# A minibinder against a DUF192 domain

The target is a DUF192 domain-containing protein from unclassified Halobacteriales, and the binder is a helical protein of 63 residues.

Target sequence: MEIVHQESGEPLATTVEIADTRLARARGLMFRQSIPDDDALVLSYDGQSTRRLHMLFVPFDIDAIWLADGVVQATKRLPAWIGHGRAVADTVVELPVGAADGVEPGDHVRLAQTGQSRSSHVQ

Starting design: MEFPTPEEAEALIQYFAARNSSAFVREKALKVKRAADQMEPGSETWLLFMGVYERLMELLAAR

A model of the two together, with the target as the first chain:
């Protein structure tokens, strides 16, 4: 699975971890020492609401992208420990610092399964 | 990371405290307090951090 910034055609991440339970989303990157350059943690929700982020026990900076129906609502660099932010989203993408540099509100970000297409006939 | 519920926060605090020495837990509790001191008192992030700090100190006192 990879995350693609449609406007640039560039992948934002090629290794994706999904947090789709409340505890997994709350723990997130807590207690880790770093996030690898090609990794993303995706906070996945069953609807759109204000999604507030914290950096408790996250000792490194990250870039965060809030998405609603694949449309970027906000991006923010969150400093280690003290970073915080919020926006309306059904998905939040947490990335290594720098990964969101070219991503702007209104852009389109898509999660794509690597090597698989449900409706594609192309091999 | 998503803000935890009180139940989720307790689970994460217990997980952390159970796997670390009292000295390490104290060191990190002080780090949490120092980070909270850089936040606006009464803000959502401040409340989360202060709550975690206080709970870690309670657990340490019980050891």
């Amino acid at each position: 699975m990879e995350i693609v910034h449609q406007e640039s055609g560039e992948p934002l991440a090629t290794t994706v971890e999904i947090a789709d339970t409340r505890l997994a989303r709350a723990r997130g990157l807590m207690f880790r020492q770093s996030i690898p350059d090609d990794d993303a943690l995706v906070l996945s929700y069953d609807g759109q609401s204000t999604r507030r982020l914290h950096m408790l026990f996250v000792p490194f900076d990250i870039d965060a992208i809030w998405l609603a129906d694949g449309v970027v609502q906000a991006t923010k660099r969150l400093p280690a420990w003290i970073g915080h932010g919020r926006a309306v989203a059904d998905t939040v993408v947490e990335l290594p610092v720098g990964a969101a540099d070219g991503v702007e509100p209104g852009d389109h970000v898509r999660l794509a399964q690597t090597g698989q297409s449900r409706s594609s006939h192309v091999q | 990371m998503e803000f935890p519920t009180p139940e989720e926060a307790e689970a994460l605090i217990q997980y952390f405290a159970a796997r670390n020495s009292s000295a390490f837990v104290r060191e990190k509790a002080l780090k949490v307090k120092r980070a909270a001191d850089q936040m606006e008192p009464g803000s959502e992030t401040w409340l989360l951090f202060m709550g975690v700090y206080e709970r870690l100190m309670e657990l340490l006192a019980a050891r």

The binder's N-terminal loop lies between the target's Arg25 and the strand carrying His54, making backbone hydrogen bonds to both. Helix 1 runs along the target's Arg22 to Phe31, while helices 2 and 3 cover its Leu56, Phe57, Trp81 and Ile82. All structures and binding effects here come from computation, and none has been measured.

Each mutant is made from, and compared with, the best design so far, called the reference.

## The N-terminal loop and helix 2

Is M1L harmful or helpful?

Prediction: Harmful, apparently, and by a wide margin. The binder's Met1 rests among the target's Gly28, Leu29, His54, Val58 and Glu94. Leucine keeps the backbone hydrogen bonds and reaches the target's Met30, but its side chain no longer meets Glu94. A shorter, branched chain may fit this site poorly. Met1 stays.

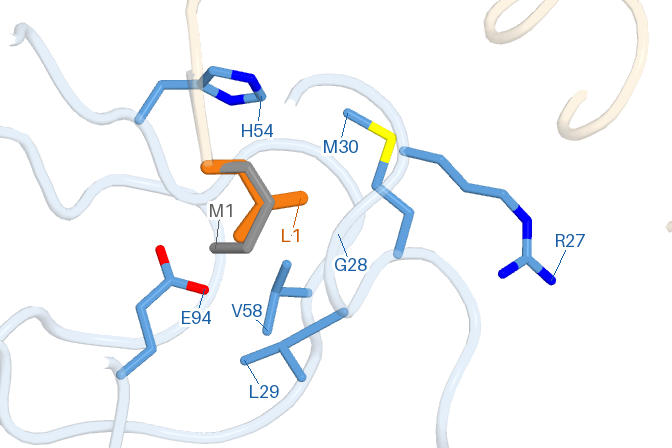
M1L near the target's Leu29, His54 and Glu94, with the old side chain gray, the new one orange and target residues blue. In every panel, a dashed line is a polar contact in that particular model; the discussion ignores those that don't recur across predictions.

Should E2Y and K31W, made together, go into the affinity-maturation round?

Prediction: No; the pair seems to undermine binding severely. In the N-terminal loop, Tyr2 keeps the backbone bonds of Glu2 but cannot form its salt bridge with the target's Arg25. On helix 2, Trp31 touches the target's Trp81, as lysine does, and adds Ile82. Either bulky ring could be responsible, and neither is kept.

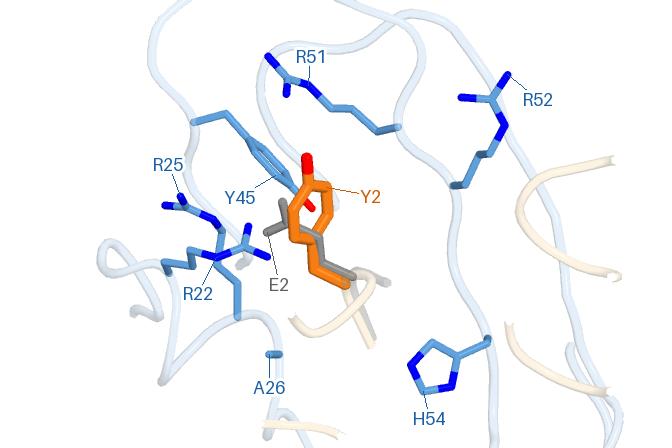
E2Y beside the target's Arg25, Tyr45 and His54.

## The helical face

Choose one label for F16T: beneficial, detrimental, or neutral.

Prediction: Detrimental, strongly so. Phe16, on the binder's helix 1, lies against the target's Phe31 and Phe57, whereas threonine reaches only Phe57. A small polar side chain probably leaves this aromatic patch poorly covered. The reference is unchanged.

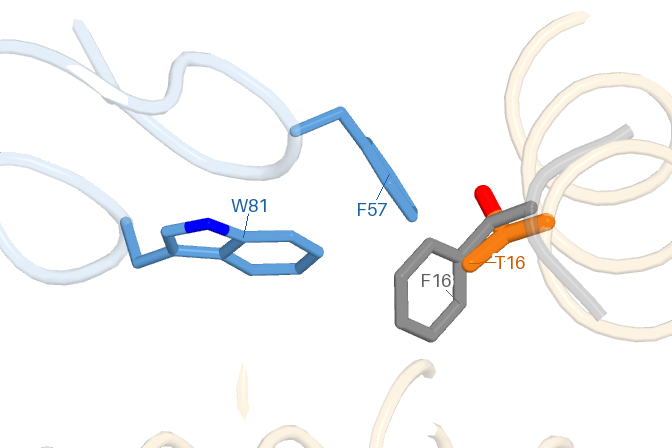
F16T near the target's Phe57 and Trp81, with the old binder laid onto the new pose.

Is L48F an upgrade?

Prediction: No, a large downgrade. Both side chains extend from helix 3 to the target's His54 and Leu56, so the local contacts do not explain the result. The binder's Leu12 and Lys28 lose some of their partners, hinting that the larger ring shifts the helices. Leu48 stays.

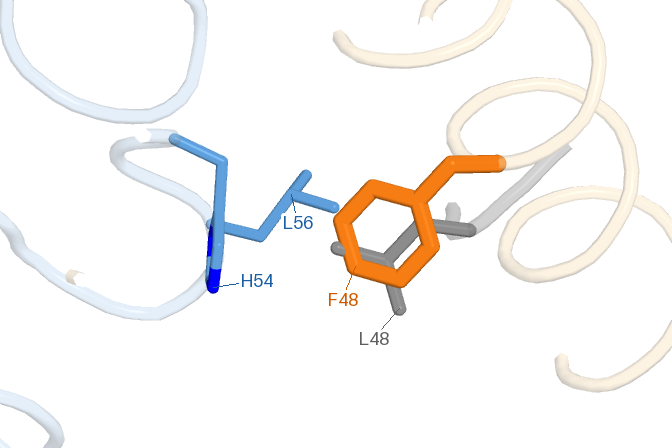
L48F against the target's His54 and Leu56.

What are Y15F and F49Y together likely to do to binding?

Prediction: Likely enhance it. On helix 1, Tyr15 only grazes the target's Phe31, while Phe15 settles against Arg27. On helix 3, Tyr49 keeps the old contacts with the target's Leu56 and Trp81 and adds hydrogen bonds to the backbone of Met55, Leu56 and Trp81. A hydroxyl suits exposed backbone groups, but this mutant cannot separate the two effects. Both replacements enter the reference.

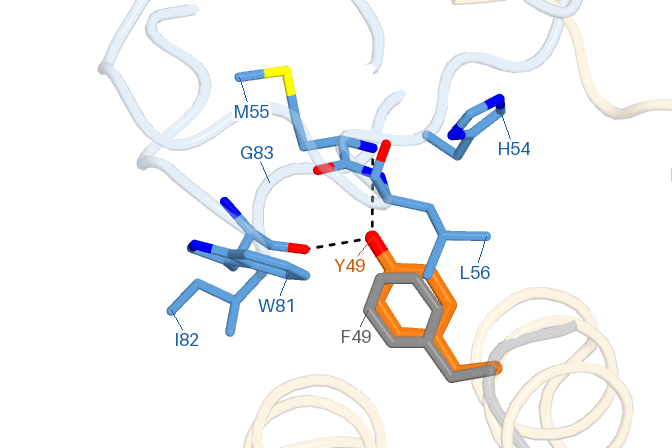
F49Y among the target's Met55, Leu56 and Trp81.

Does A35K strengthen the binding of the binder to the target?

Prediction: No, binding gets much weaker. Ala35, on helix 2, just brushes the target's Trp81 and Ile82. Lysine contacts both more fully, but the binder's Tyr49 loses its hydrogen bond to the target's Met55. A long, charged side chain may crowd this hydrophobic spot. Ala35 stays.

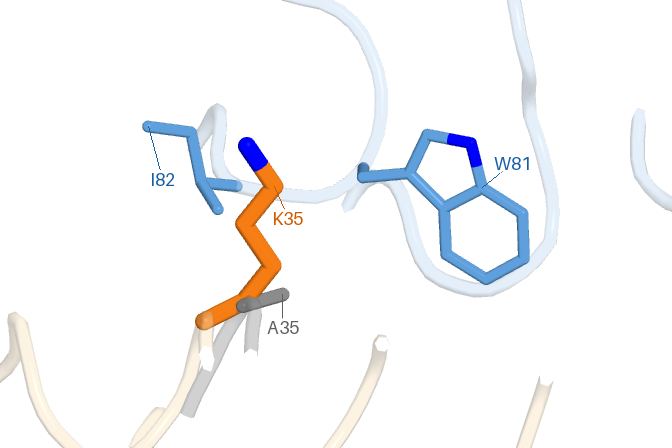
A35K beside the target's Trp81 and Ile82.

## The N-terminus and the periphery

Is M1Q harmful or helpful?

Prediction: Helpful, apparently. Glutamine occupies much the same site as methionine and keeps its backbone bonds. It adds hydrogen bonds to the target's Glu94 side chain and Leu29 backbone. The site seems to reward similar reach combined with a polar tip, and Gln1 joins the reference.

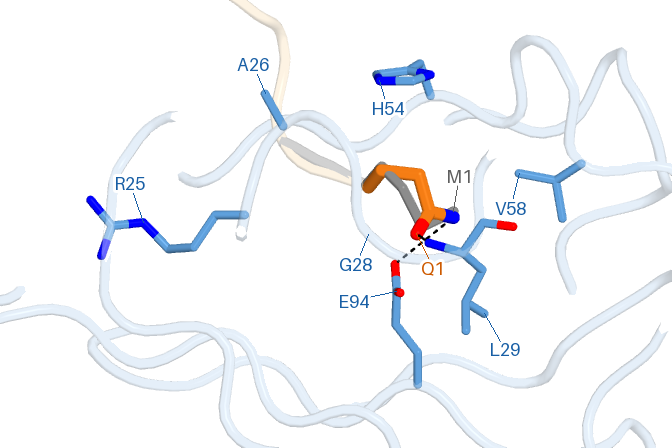
M1Q among the target's Leu29, His54 and Glu94.

Should F24Y go into the affinity-maturation round?

Prediction: Optional; binding seems unaffected. Neither ring at this helix 2 position makes steady contact with the target, so the added hydroxyl has little to act on. The reference keeps Phe24.

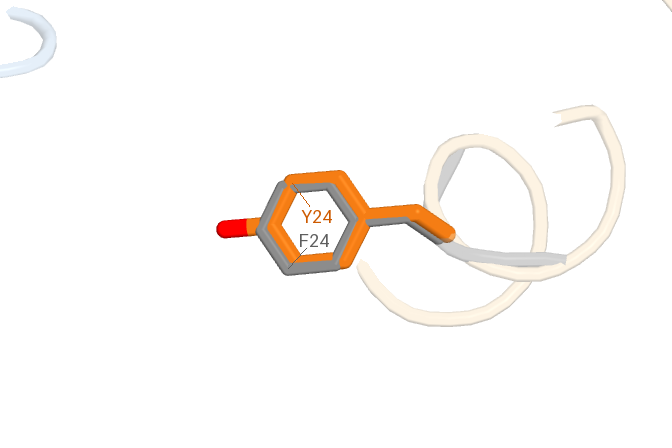
F24Y, with no target residue close enough to draw.

Choose one label for A18S: beneficial, detrimental, or neutral.

Prediction: Neutral. This helix 1 position has no lasting partner on the target as either alanine or serine, and the change in size is small. Ala18 stays.

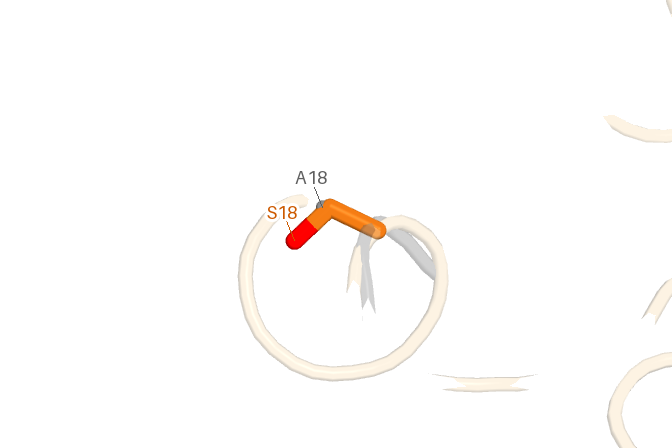
A18S, too far from the target for any of its residues to appear.

Is E8F an upgrade?

Prediction: No, more of a sidegrade. Glu8, on helix 1, touches the target's Leu23 and forms a salt bridge with Arg22. Phenylalanine gives up the bridge and lies along Leu23, Ala26 and Arg27. The added nonpolar contact may offset the lost charge pair. Glu8 stays.

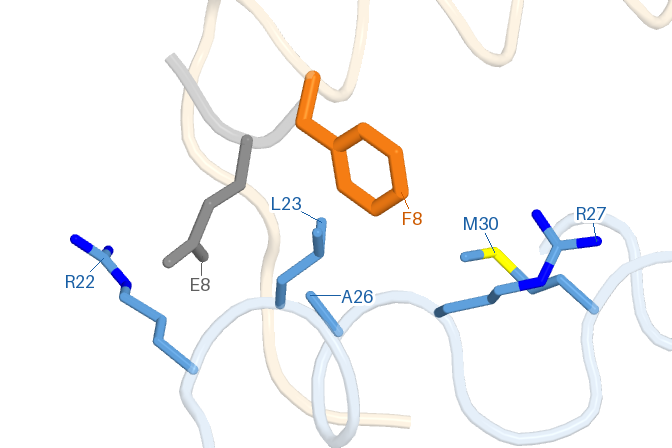
E8F near the target's Arg22, Leu23, Ala26 and Arg27.

What is Q1V likely to do to binding?

Prediction: Likely diminish it sharply. Valine retains the backbone bonds, but loses glutamine's side-chain hydrogen bonds to the target's Leu29 and Glu94, along with the Val58 contact. As with leucine, branching close to the backbone seems to cost reach. Gln1 stays.

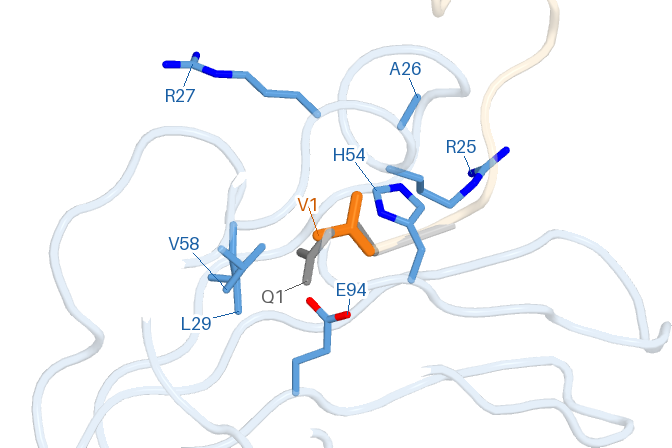
Q1V near the target's Leu29, His54, Val58 and Glu94.

## Helix 1 and the charged rim

Does L12A strengthen the binding of the binder to the target?

Prediction: Yes, it strengthens binding. Leu12, on helix 1, faces the target's Leu23, Ala26, Arg27 and Met30, whereas alanine meets Phe31 and Phe57. The binder's Ile13 also gains the target's Phe57, and Phe16 gains Trp81. Removing bulk apparently lets the helix settle onto the aromatic patch, even though some N-terminal backbone bonds are lost. Ala12 joins the reference.

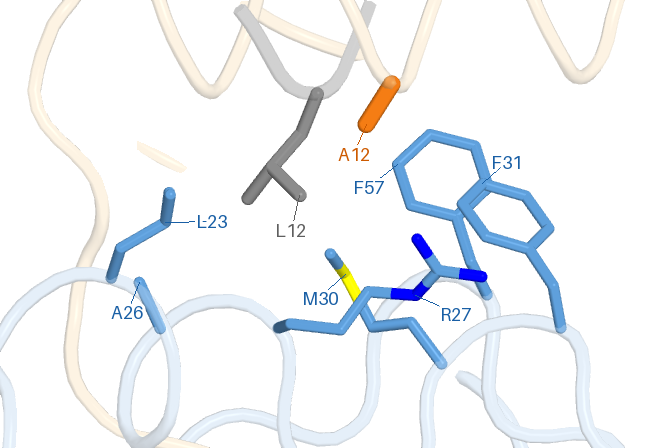
L12A with the target's Leu23, Met30, Phe31 and Phe57.

Is E44D harmful or helpful?

Prediction: Neither, apparently. Aspartate on helix 3 preserves glutamate's salt bridge with the target's Arg52 and adds one with Arg86. Either acid seems to suit this basic edge, and the extra pairing brings no clear gain. Glu44 stays.

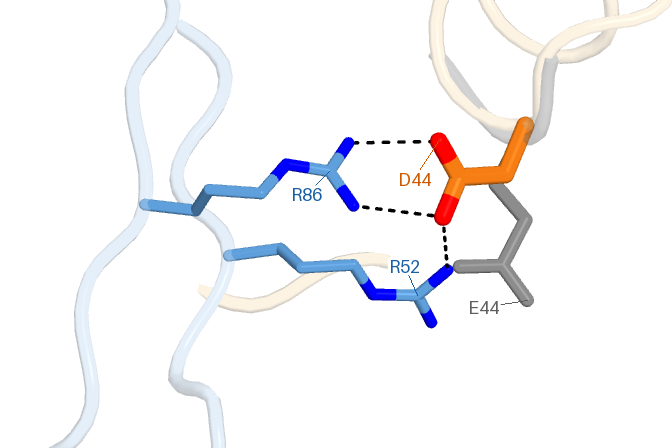
E44D beside the target's Arg52 and Arg86.

Should F16L go into the affinity-maturation round?

Prediction: No; it seems to undermine binding badly. The binder's Phe16 now spans the target's Phe31, Phe57 and Trp81, but leucine touches only Phe57, a contact that the binder's Ile13 loses. Hydrophobicity alone appears insufficient without the ring's breadth. Phe16 stays.

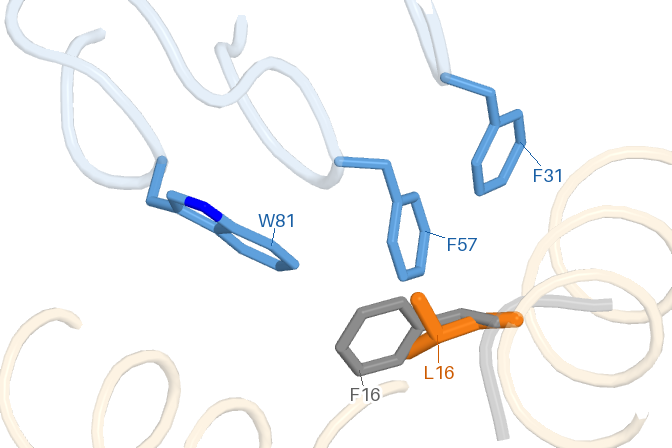
F16L facing the target's Phe31, Phe57 and Trp81.

Choose one label for E2A: beneficial, detrimental, or neutral.

Prediction: Neutral. Alanine loses the salt bridge to the target's Arg25 and the hydrogen bond to Tyr45, but keeps the backbone bonds to Arg25 and His54. The charge looks dispensable, so its loss probably does not explain the earlier result for E2Y with K31W. Glu2 stays.

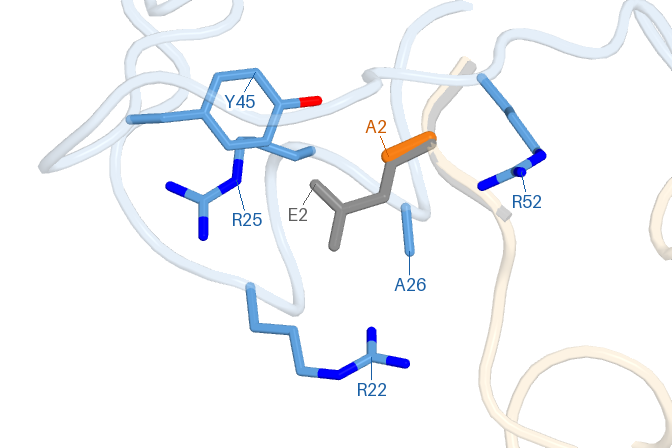
E2A near the target's Arg25 and Tyr45.

Is E2G an upgrade?

Prediction: No, another sidegrade. Glycine removes all side-chain contact with the target's Arg25 and Tyr45, yet the backbone bonds to Arg25 and His54 persist. This position appears to work mainly through its main chain. The reference is unchanged.

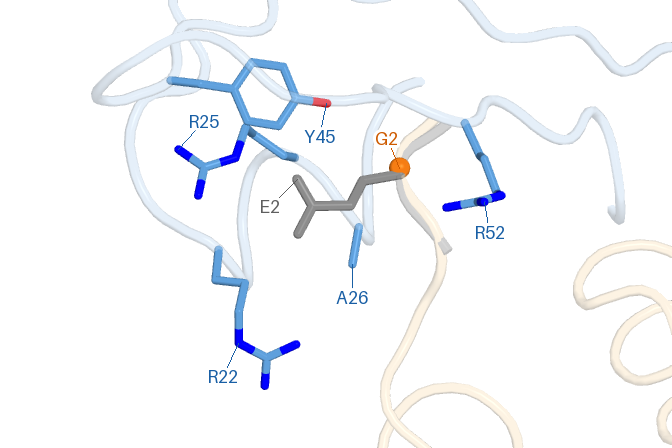
E2G beside the target's Arg25 and Tyr45.

## The aromatic patch

What is F15Y likely to do to binding?

Prediction: Likely nothing. In the current reference the binder's Phe15 touches the target's Phe31, and restoring tyrosine preserves that contact. The hydroxyl seems to matter little in this setting. Phe15 stays.

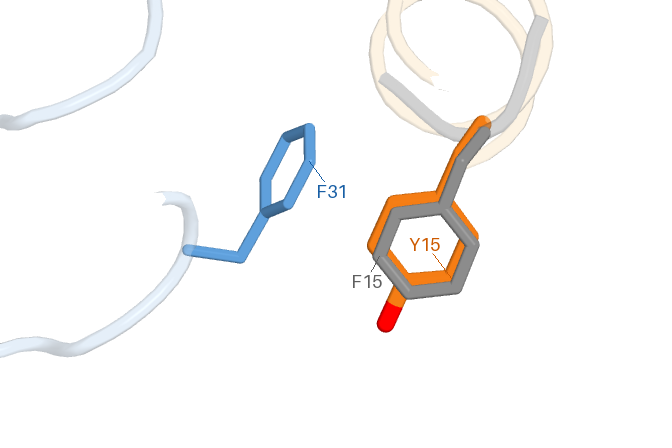
F15Y next to the target's Phe31.

Does Y49I strengthen the binding of the binder to the target?

Prediction: No, binding stays about the same. Tyr49 now touches the target's His54, Leu56 and Ile82 and hydrogen-bonds to the backbone of Met55 and Gly83. Isoleucine keeps only Leu56, while the binder's Val32 gains the target's Trp81. The contacts do not readily explain this tolerance, which cautions against crediting the earlier paired gain to the tyrosine's hydrogen bonds. Tyr49 stays.

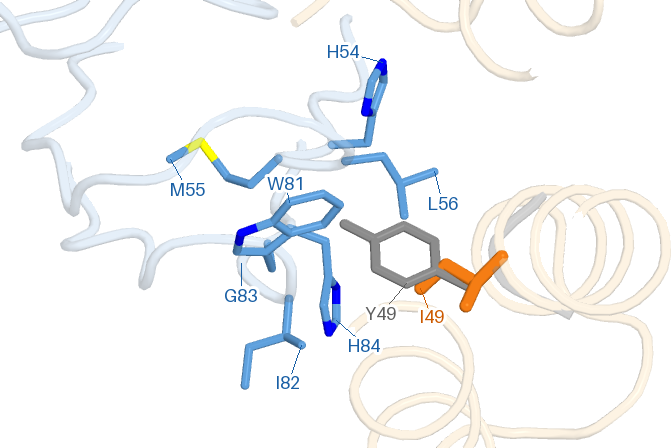
Y49I among the target's Met55, Leu56, Ile82 and Gly83.

Is F16I harmful or helpful?

Prediction: Harmful, apparently, and greatly so. Isoleucine holds on to the target's Phe31 but loses Phe57 and Trp81. Like threonine and leucine, it covers only part of the patch that phenylalanine bridges, which probably accounts for the drop. Phe16 stays.

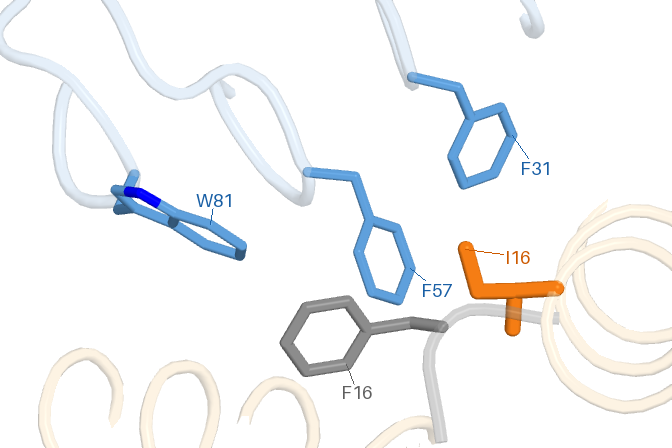
F16I facing the target's Phe31, Phe57 and Trp81.

## What the target wants from a binder

The best design carries M1Q, L12A, Y15F and F49Y. It is predicted to bind far better than the starting design, and its interface is modelled with confidence.

Final design: QEFPTPEEAEAAIQFFAARNSSAFVREKALKVKRAADQMEPGSETWLLYMGVYERLMELLAAR

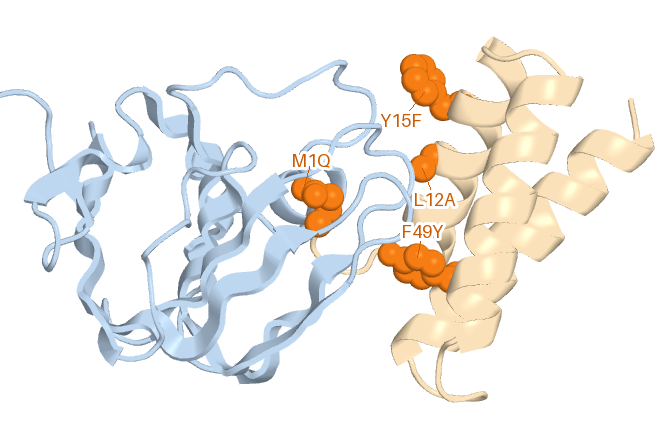
The final complex, with the target pale blue, the binder pale orange and the side chains that differ from the start as orange spheres.

The predictions favor an N-terminal loop held by backbone hydrogen bonds to the target's Arg25 and His54. At binder position 1 they prefer glutamine, long and polar-tipped, reaching the target's Leu29 and Glu94.

On helix 1 they favor phenylalanine at position 16, bridging the target's Phe31, Phe57 and Trp81, with a small alanine at 12 that seems to let the helix approach. Around the target's Leu56, Trp81 and Ile82, they favor keeping the binder's Ala35 small and its Leu48 aliphatic.

Other binder positions look more forgiving. Position 15 accepts phenylalanine or tyrosine, 49 tyrosine or isoleucine, and 44 either acid. The salt bridges from positions 2 and 8 each appear dispensable, and conservative changes at 18 and 24 make little difference.

The predictions argue against leucine or valine at position 1, smaller nonaromatic residues at 16, lysine at 35, phenylalanine at 48, and the combination of Tyr2 with Trp31.